Student: The target is a single-strand DNA-binding protein from Pseudonocardiaceae: MIGNLKIDQRATFAGLVFLSCEAKREMGSDRQATTKDGQLKWEVQVLGAVRNQFGQLSNEVIKVGIVARQNPAEGIAPFTPCELGDFEVGVMEKTKKNPDGTERIVGVTVWFRATEIVLAAGAAGKAA

The starting design is a 76-residue minibinder: SEYEREFLEILEELRGTGDEEAVRLAKRALRARGDYGKQIELMRRIMRSGNEEAKALAMKAASILIIMAAEELRRQ

Co-folded model of the target and the binder:
């Protein structure tokens, strides 16, 4: 299986702004999820402007996983313009079992990852 | 810029939607010029609560604001 794919974020999105960041919780728990080597997982939301194939503009909230020792969004106000470090996408097939034990593809799961949130110098601290 | 002109045109179109709250929020967005985050927040409030015409206009306006903010970021 191909690993995560690198996103050309400037080709994919006409722009991004930060919305929020929260600790990613383990299922059914108040504990923050970690990697196998003990790093903390964060769930970041950004708002991305996109063009469809007809040039029409819209925007989407995108959930992005970041692994970091500390909150990667510390001090960042909502709607601050940003980019994402090492922005990538993972894709995995969703499957269901048939009555005969074989599997069928019923969809795909897509997840986004990045290593950091990148801001302009002096952009921090503005409230949305 | 052409994006700024487009944004202002959309705010004017919002006045014709008959949605008084959307018009009020659009006026606040005009007063918040220079603060893309505040303007985007206001447009998203219209996207959540406006009539169908106002929602579509606000979606486009918010998208334009995001683009302008990103262009400013890239110049630094």

How does it sit?

Tutor: Every structure and outcome here comes from computation, not measurement. The binder's fourth helix lies across the target's strands, with I66 against target G15, L16, V17, L47 and A49. Binder M59 and S63 hydrogen-bond to target N59, while L73 and R74 lie near target P81 and E83. From the third helix, I40, E41 and R44 meet target F79, and the first helix's Y3 hydrogen-bonds to target R51.

Student: Take G to D at position 34 with R to Y at position 74. Is binding diminished?

Tutor: No, predicted binding is about the same, so the start remains the current lead. Binder D34, in a loop, makes no steady contact. Y74 gives up the salt bridge to target E83 but rests against E83 and R10. Removing the like-charge repulsion with R10 may offset that loss.

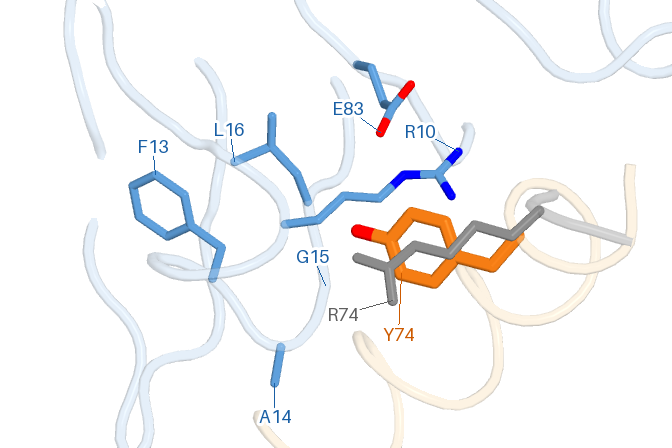
R to Y at position 74 near target R10 and E83, with the old side chain gray, the new one orange and target residues blue. Each close-up shows one of several predicted models, with close polar atoms joined by dashes; the text counts only contacts that most of the models share.

Student: How is the favourability of binding affected by M to L at position 59 with I to F at position 64?

Tutor: It is predicted to go down. In the fourth helix, F64 gains contact with target L57, but L59 keeps only its backbone hydrogen bond, losing methionine's packing against target S58 and N59. Binder R74's salt bridge also goes. Either swap could be responsible.

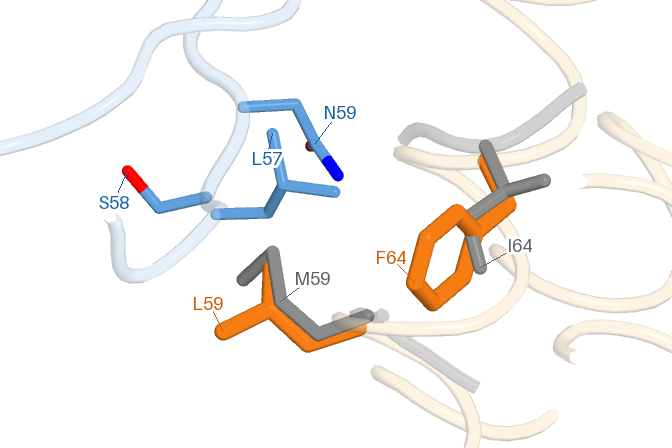
M to L at position 59 and I to F at position 64, beside target L57, S58 and N59.

Student: Would I to A at position 67 with L to F at position 73 mature affinity?

Tutor: Yes, in the prediction, and this becomes the current lead. A67 only grazes target A14 and L57, and binder R74 loses its salt bridge. However, F73 keeps leucine's contacts with target P81, C82, L119 and A120 and adds E83 and V118. The broader ring plausibly outweighs the losses.

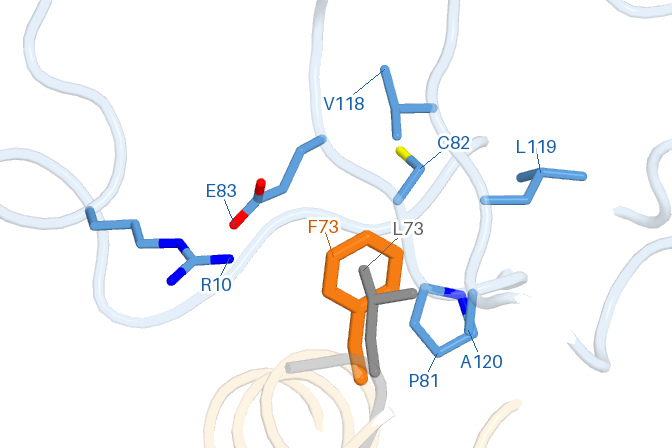
L to F at position 73, among target P81, E83, V118 and L119.

Student: Does E to L at position 41 with A to F at position 69 diminish binding?

Tutor: Yes, predicted binding falls sharply. Binder 41 still touches target F79, and 69 still touches P81, so the extra hydrophobic surface finds no new partners. Binder R44 loses target L47, perhaps because the ring shifts the helices.

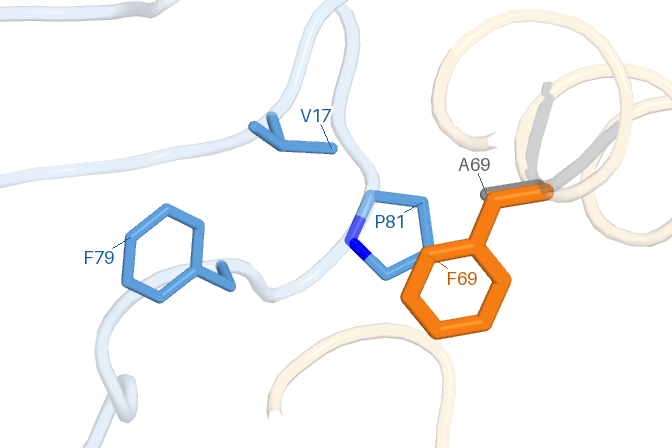
A to F at position 69, near target V17, F79 and P81.

Student: What do R to F at position 44 and I to M at position 64 do to favourability?

Tutor: It is essentially unaffected in the model, so neither is kept. F44 meets target L47 and F79, as arginine does, while binder M64 and Y3 gain contact with target L57. More contact does not guarantee a better design.

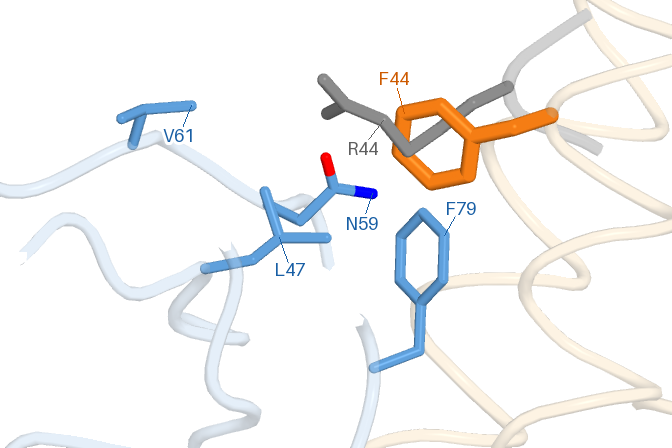
R to F at position 44, near target L47, V61 and F79.

Student: Is S to D at position 63 an affinity-maturing swap?

Tutor: No, it greatly erodes predicted affinity. Serine hydrogen-bonds to the backbone of target S58 and N59. Aspartate keeps another bond to N59 but loses those backbone bonds, and binder M59 loses its own. The site probably needs a small hydroxyl that can donate a hydrogen bond, which a carboxylate cannot.

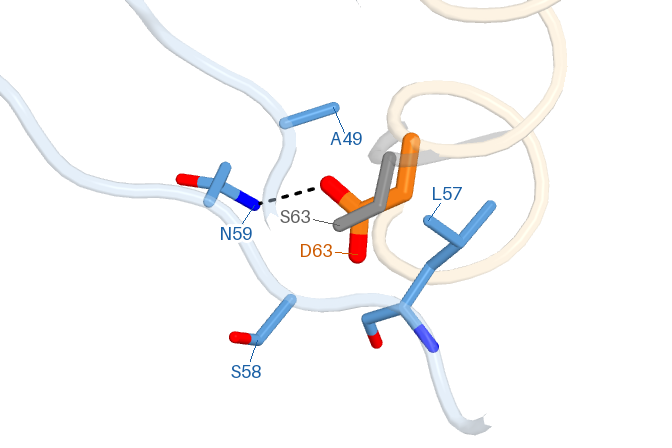
S to D at position 63, beside target L57, S58 and N59.

Student: Is binding diminished by Y to R at position 3 with I to E at position 66?

Tutor: Yes, severely: the prediction no longer settles on a reliable pose. In the current lead's arrangement, E66 would bury a charge in the target's hydrophobic patch, and R3 would bring a like charge toward target R51, tyrosine's partner. Either could do the damage.

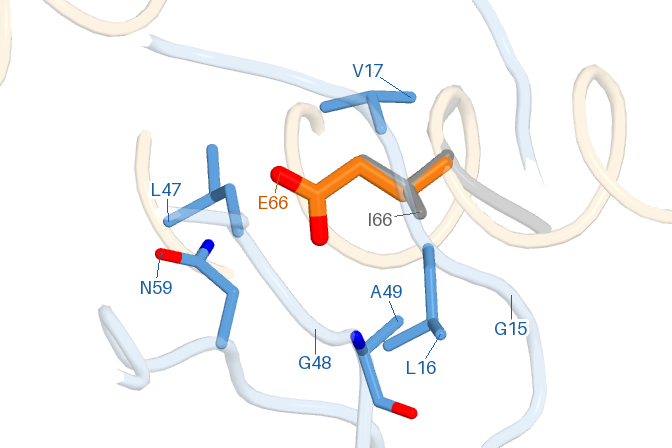
I to E at position 66, laid onto the earlier design's pose, near target V17, L47 and A49.

Student: How does favourability respond to A to L at position 62 with R to T at position 74?

Tutor: The computed favourability drops steeply. T74 still touches target R10. Binder 62, formerly just brushing target N59, now reaches L47, while binder R44 loses L47 and E41 loses F79. The leucine may be wedging the third helix away.

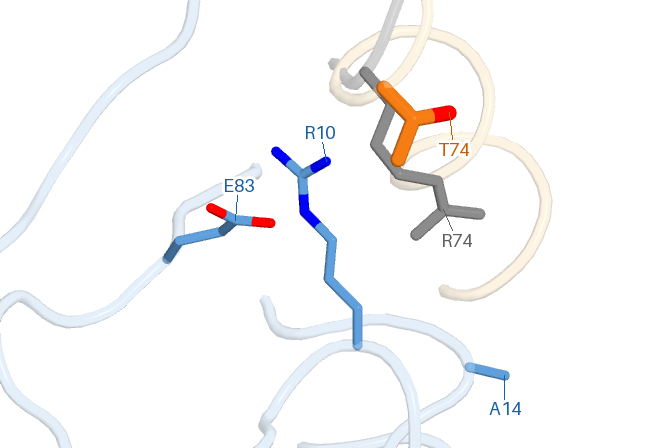
R to T at position 74, near target R10, A14 and E83.

Student: Would M to L at position 47 with A to I at position 70 mature affinity?

Tutor: No, the predicted outcome is far worse, with no dependable placement of the binder. In the current lead, binder M47 skims target N59, and A70 skims A14 and G15. A branched side chain at 70 may lack room, though the pair cannot be separated.

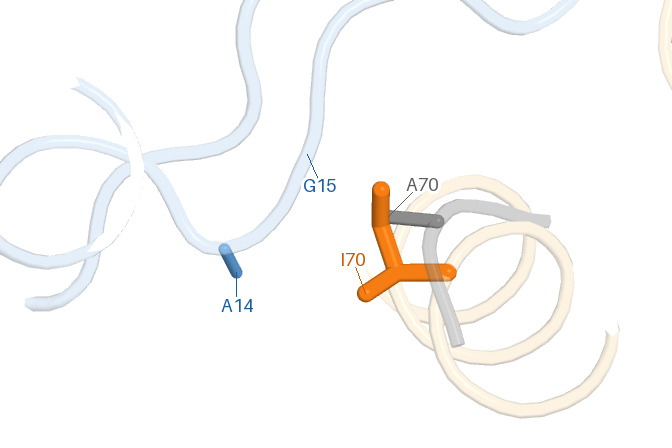
A to I at position 70, laid onto the earlier design's pose, beside target A14 and G15.

Student: Does M to F at position 47 alone diminish binding?

Tutor: No, modelled binding holds about level, and the current lead stays. This third-helix position goes from faint contact with target N59 to no consistent contact, so it seems to contribute little.

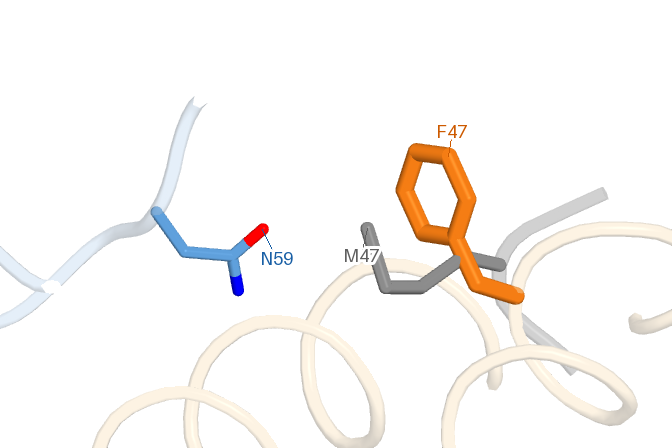
M to F at position 47, near target N59.

Student: How is favourability affected by E to I at position 41 with I to F at position 66?

Tutor: It goes far down in the prediction, and the pose becomes uncertain. Binder E41 normally meets target F79, while I66 fits among G15, L16, V17, L47 and A49. Phenylalanine is hydrophobic too, but may be the wrong shape there; I41 could share the blame.

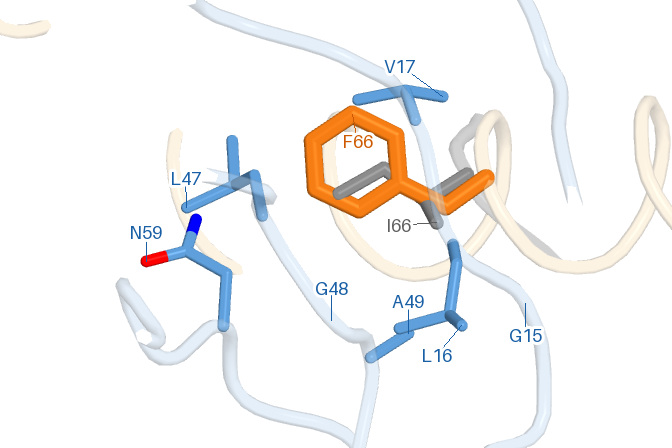
I to F at position 66, near target G15, V17, L47 and A49.

Student: Is E to K at position 41 with R to M at position 74 affinity-maturing?

Tutor: No, it erodes predicted affinity. K41 still lies against target F79, and M74 against R10. The swaps alter charge, but the contacts do not explain the decline.

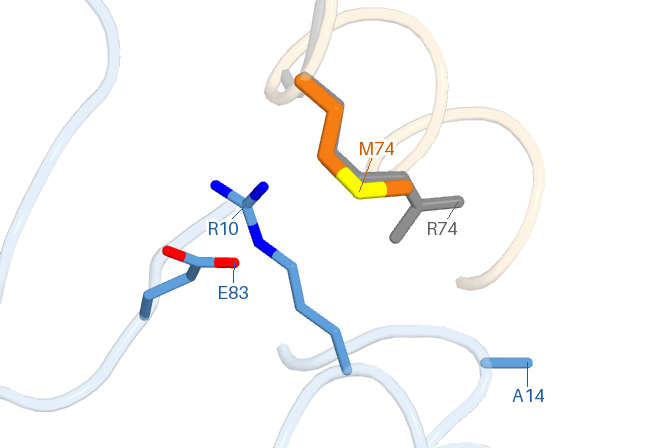
R to M at position 74, near target R10, A14 and E83.

Student: Is binding diminished by R to L at position 44 with A to I at position 67?

Tutor: No, it is predicted to be enhanced, and both swaps enter the current lead. L44 meets the target's nonpolar L47 and F79 without arginine's charge, and I67 restores packing against target A14 and L57. Both may help, although the earlier F44 design shows that a hydrophobic residue there is no guarantee.

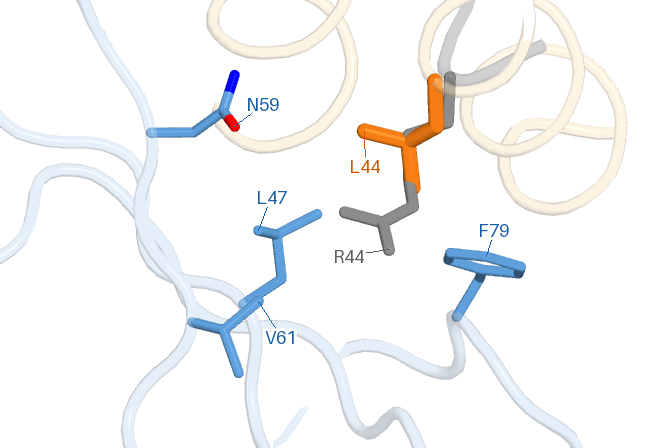
R to L at position 44, near target L47, V61 and F79.

Student: What happens to favourability with A to L at position 22 and F to L at position 73?

Tutor: Its predicted value falls a long way. Binder 22, in the second helix, has no steady target contact either way. L73 loses target E83, V118 and L119, and packing loosens around S58 and N59, although binder R74 regains its salt bridge. Losing the ring is the likelier cause, but L22 could disturb the fold.

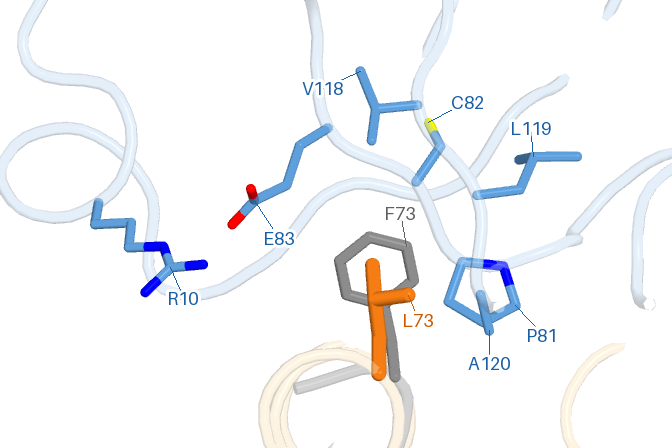
F to L at position 73, among target P81, E83, V118 and L119.

Student: Would S to D at position 63 mature affinity in this current lead?

Tutor: No, predicted affinity again drops heavily. The hydrogen bonds to the target's backbone disappear, and binder M59 loses its hold on target S58 and N59. The same result in both backgrounds supports a specific role for serine.

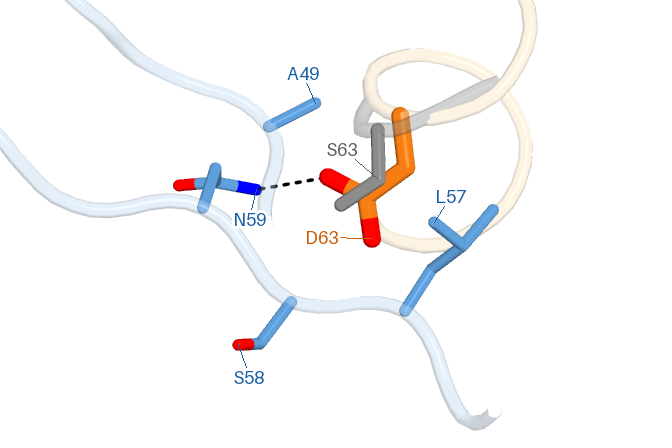
S to D at position 63, near target A49, L57, S58 and N59.

Student: Does L to W at position 44 diminish binding?

Tutor: No, predicted binding is enhanced, making this the current lead. Tryptophan keeps target L47 and F79 and also reaches V61, which neither arginine, phenylalanine nor leucine does. As the only swap, it earns the credit, probably by covering more of that hydrophobic surface.

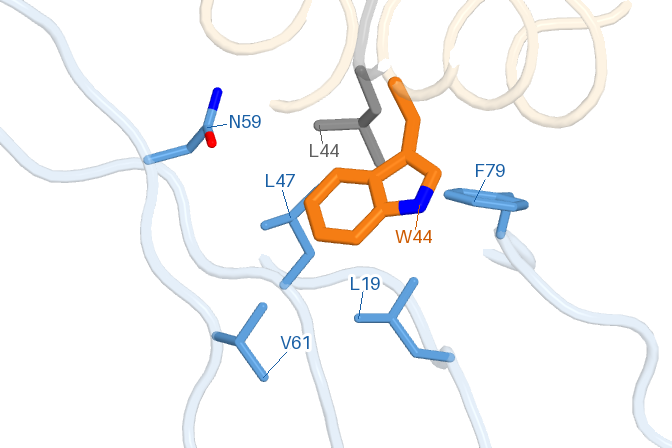
L to W at position 44, near target L47, V61 and F79.

Student: Which design is best overall?

Tutor: That one, with a confidently modelled interface and predicted binding far better than the start. It differs only by R to W at position 44 and L to F at position 73: SEYEREFLEILEELRGTGDEEAVRLAKRALRARGDYGKQIELMWRIMRSGNEEAKALAMKAASILIIMAAEEFRRQ

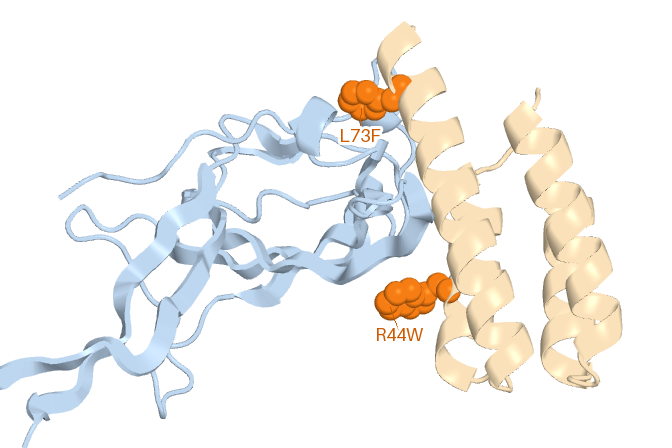
The final complex, with the target pale blue, the binder pale orange and side chains that differ from the start as orange spheres.

Student: So what does this target want from a binder?

Tutor: The predictions favor large aromatics at two binder positions: W44 against target L47, V61 and F79, and F73 against P81 to E83 and V118 to A120. They also favor branched aliphatic I66 and I67 on the target's strands, with S63's small hydroxyl and M59's flexible chain at target S58 and N59. R74's salt bridge appears dispensable.

They clearly disfavor aspartate at binder 63. On the weaker evidence of paired swaps, they also disfavor charge or a ring at 66, and extra bulk at the alanines 62, 69 and 70.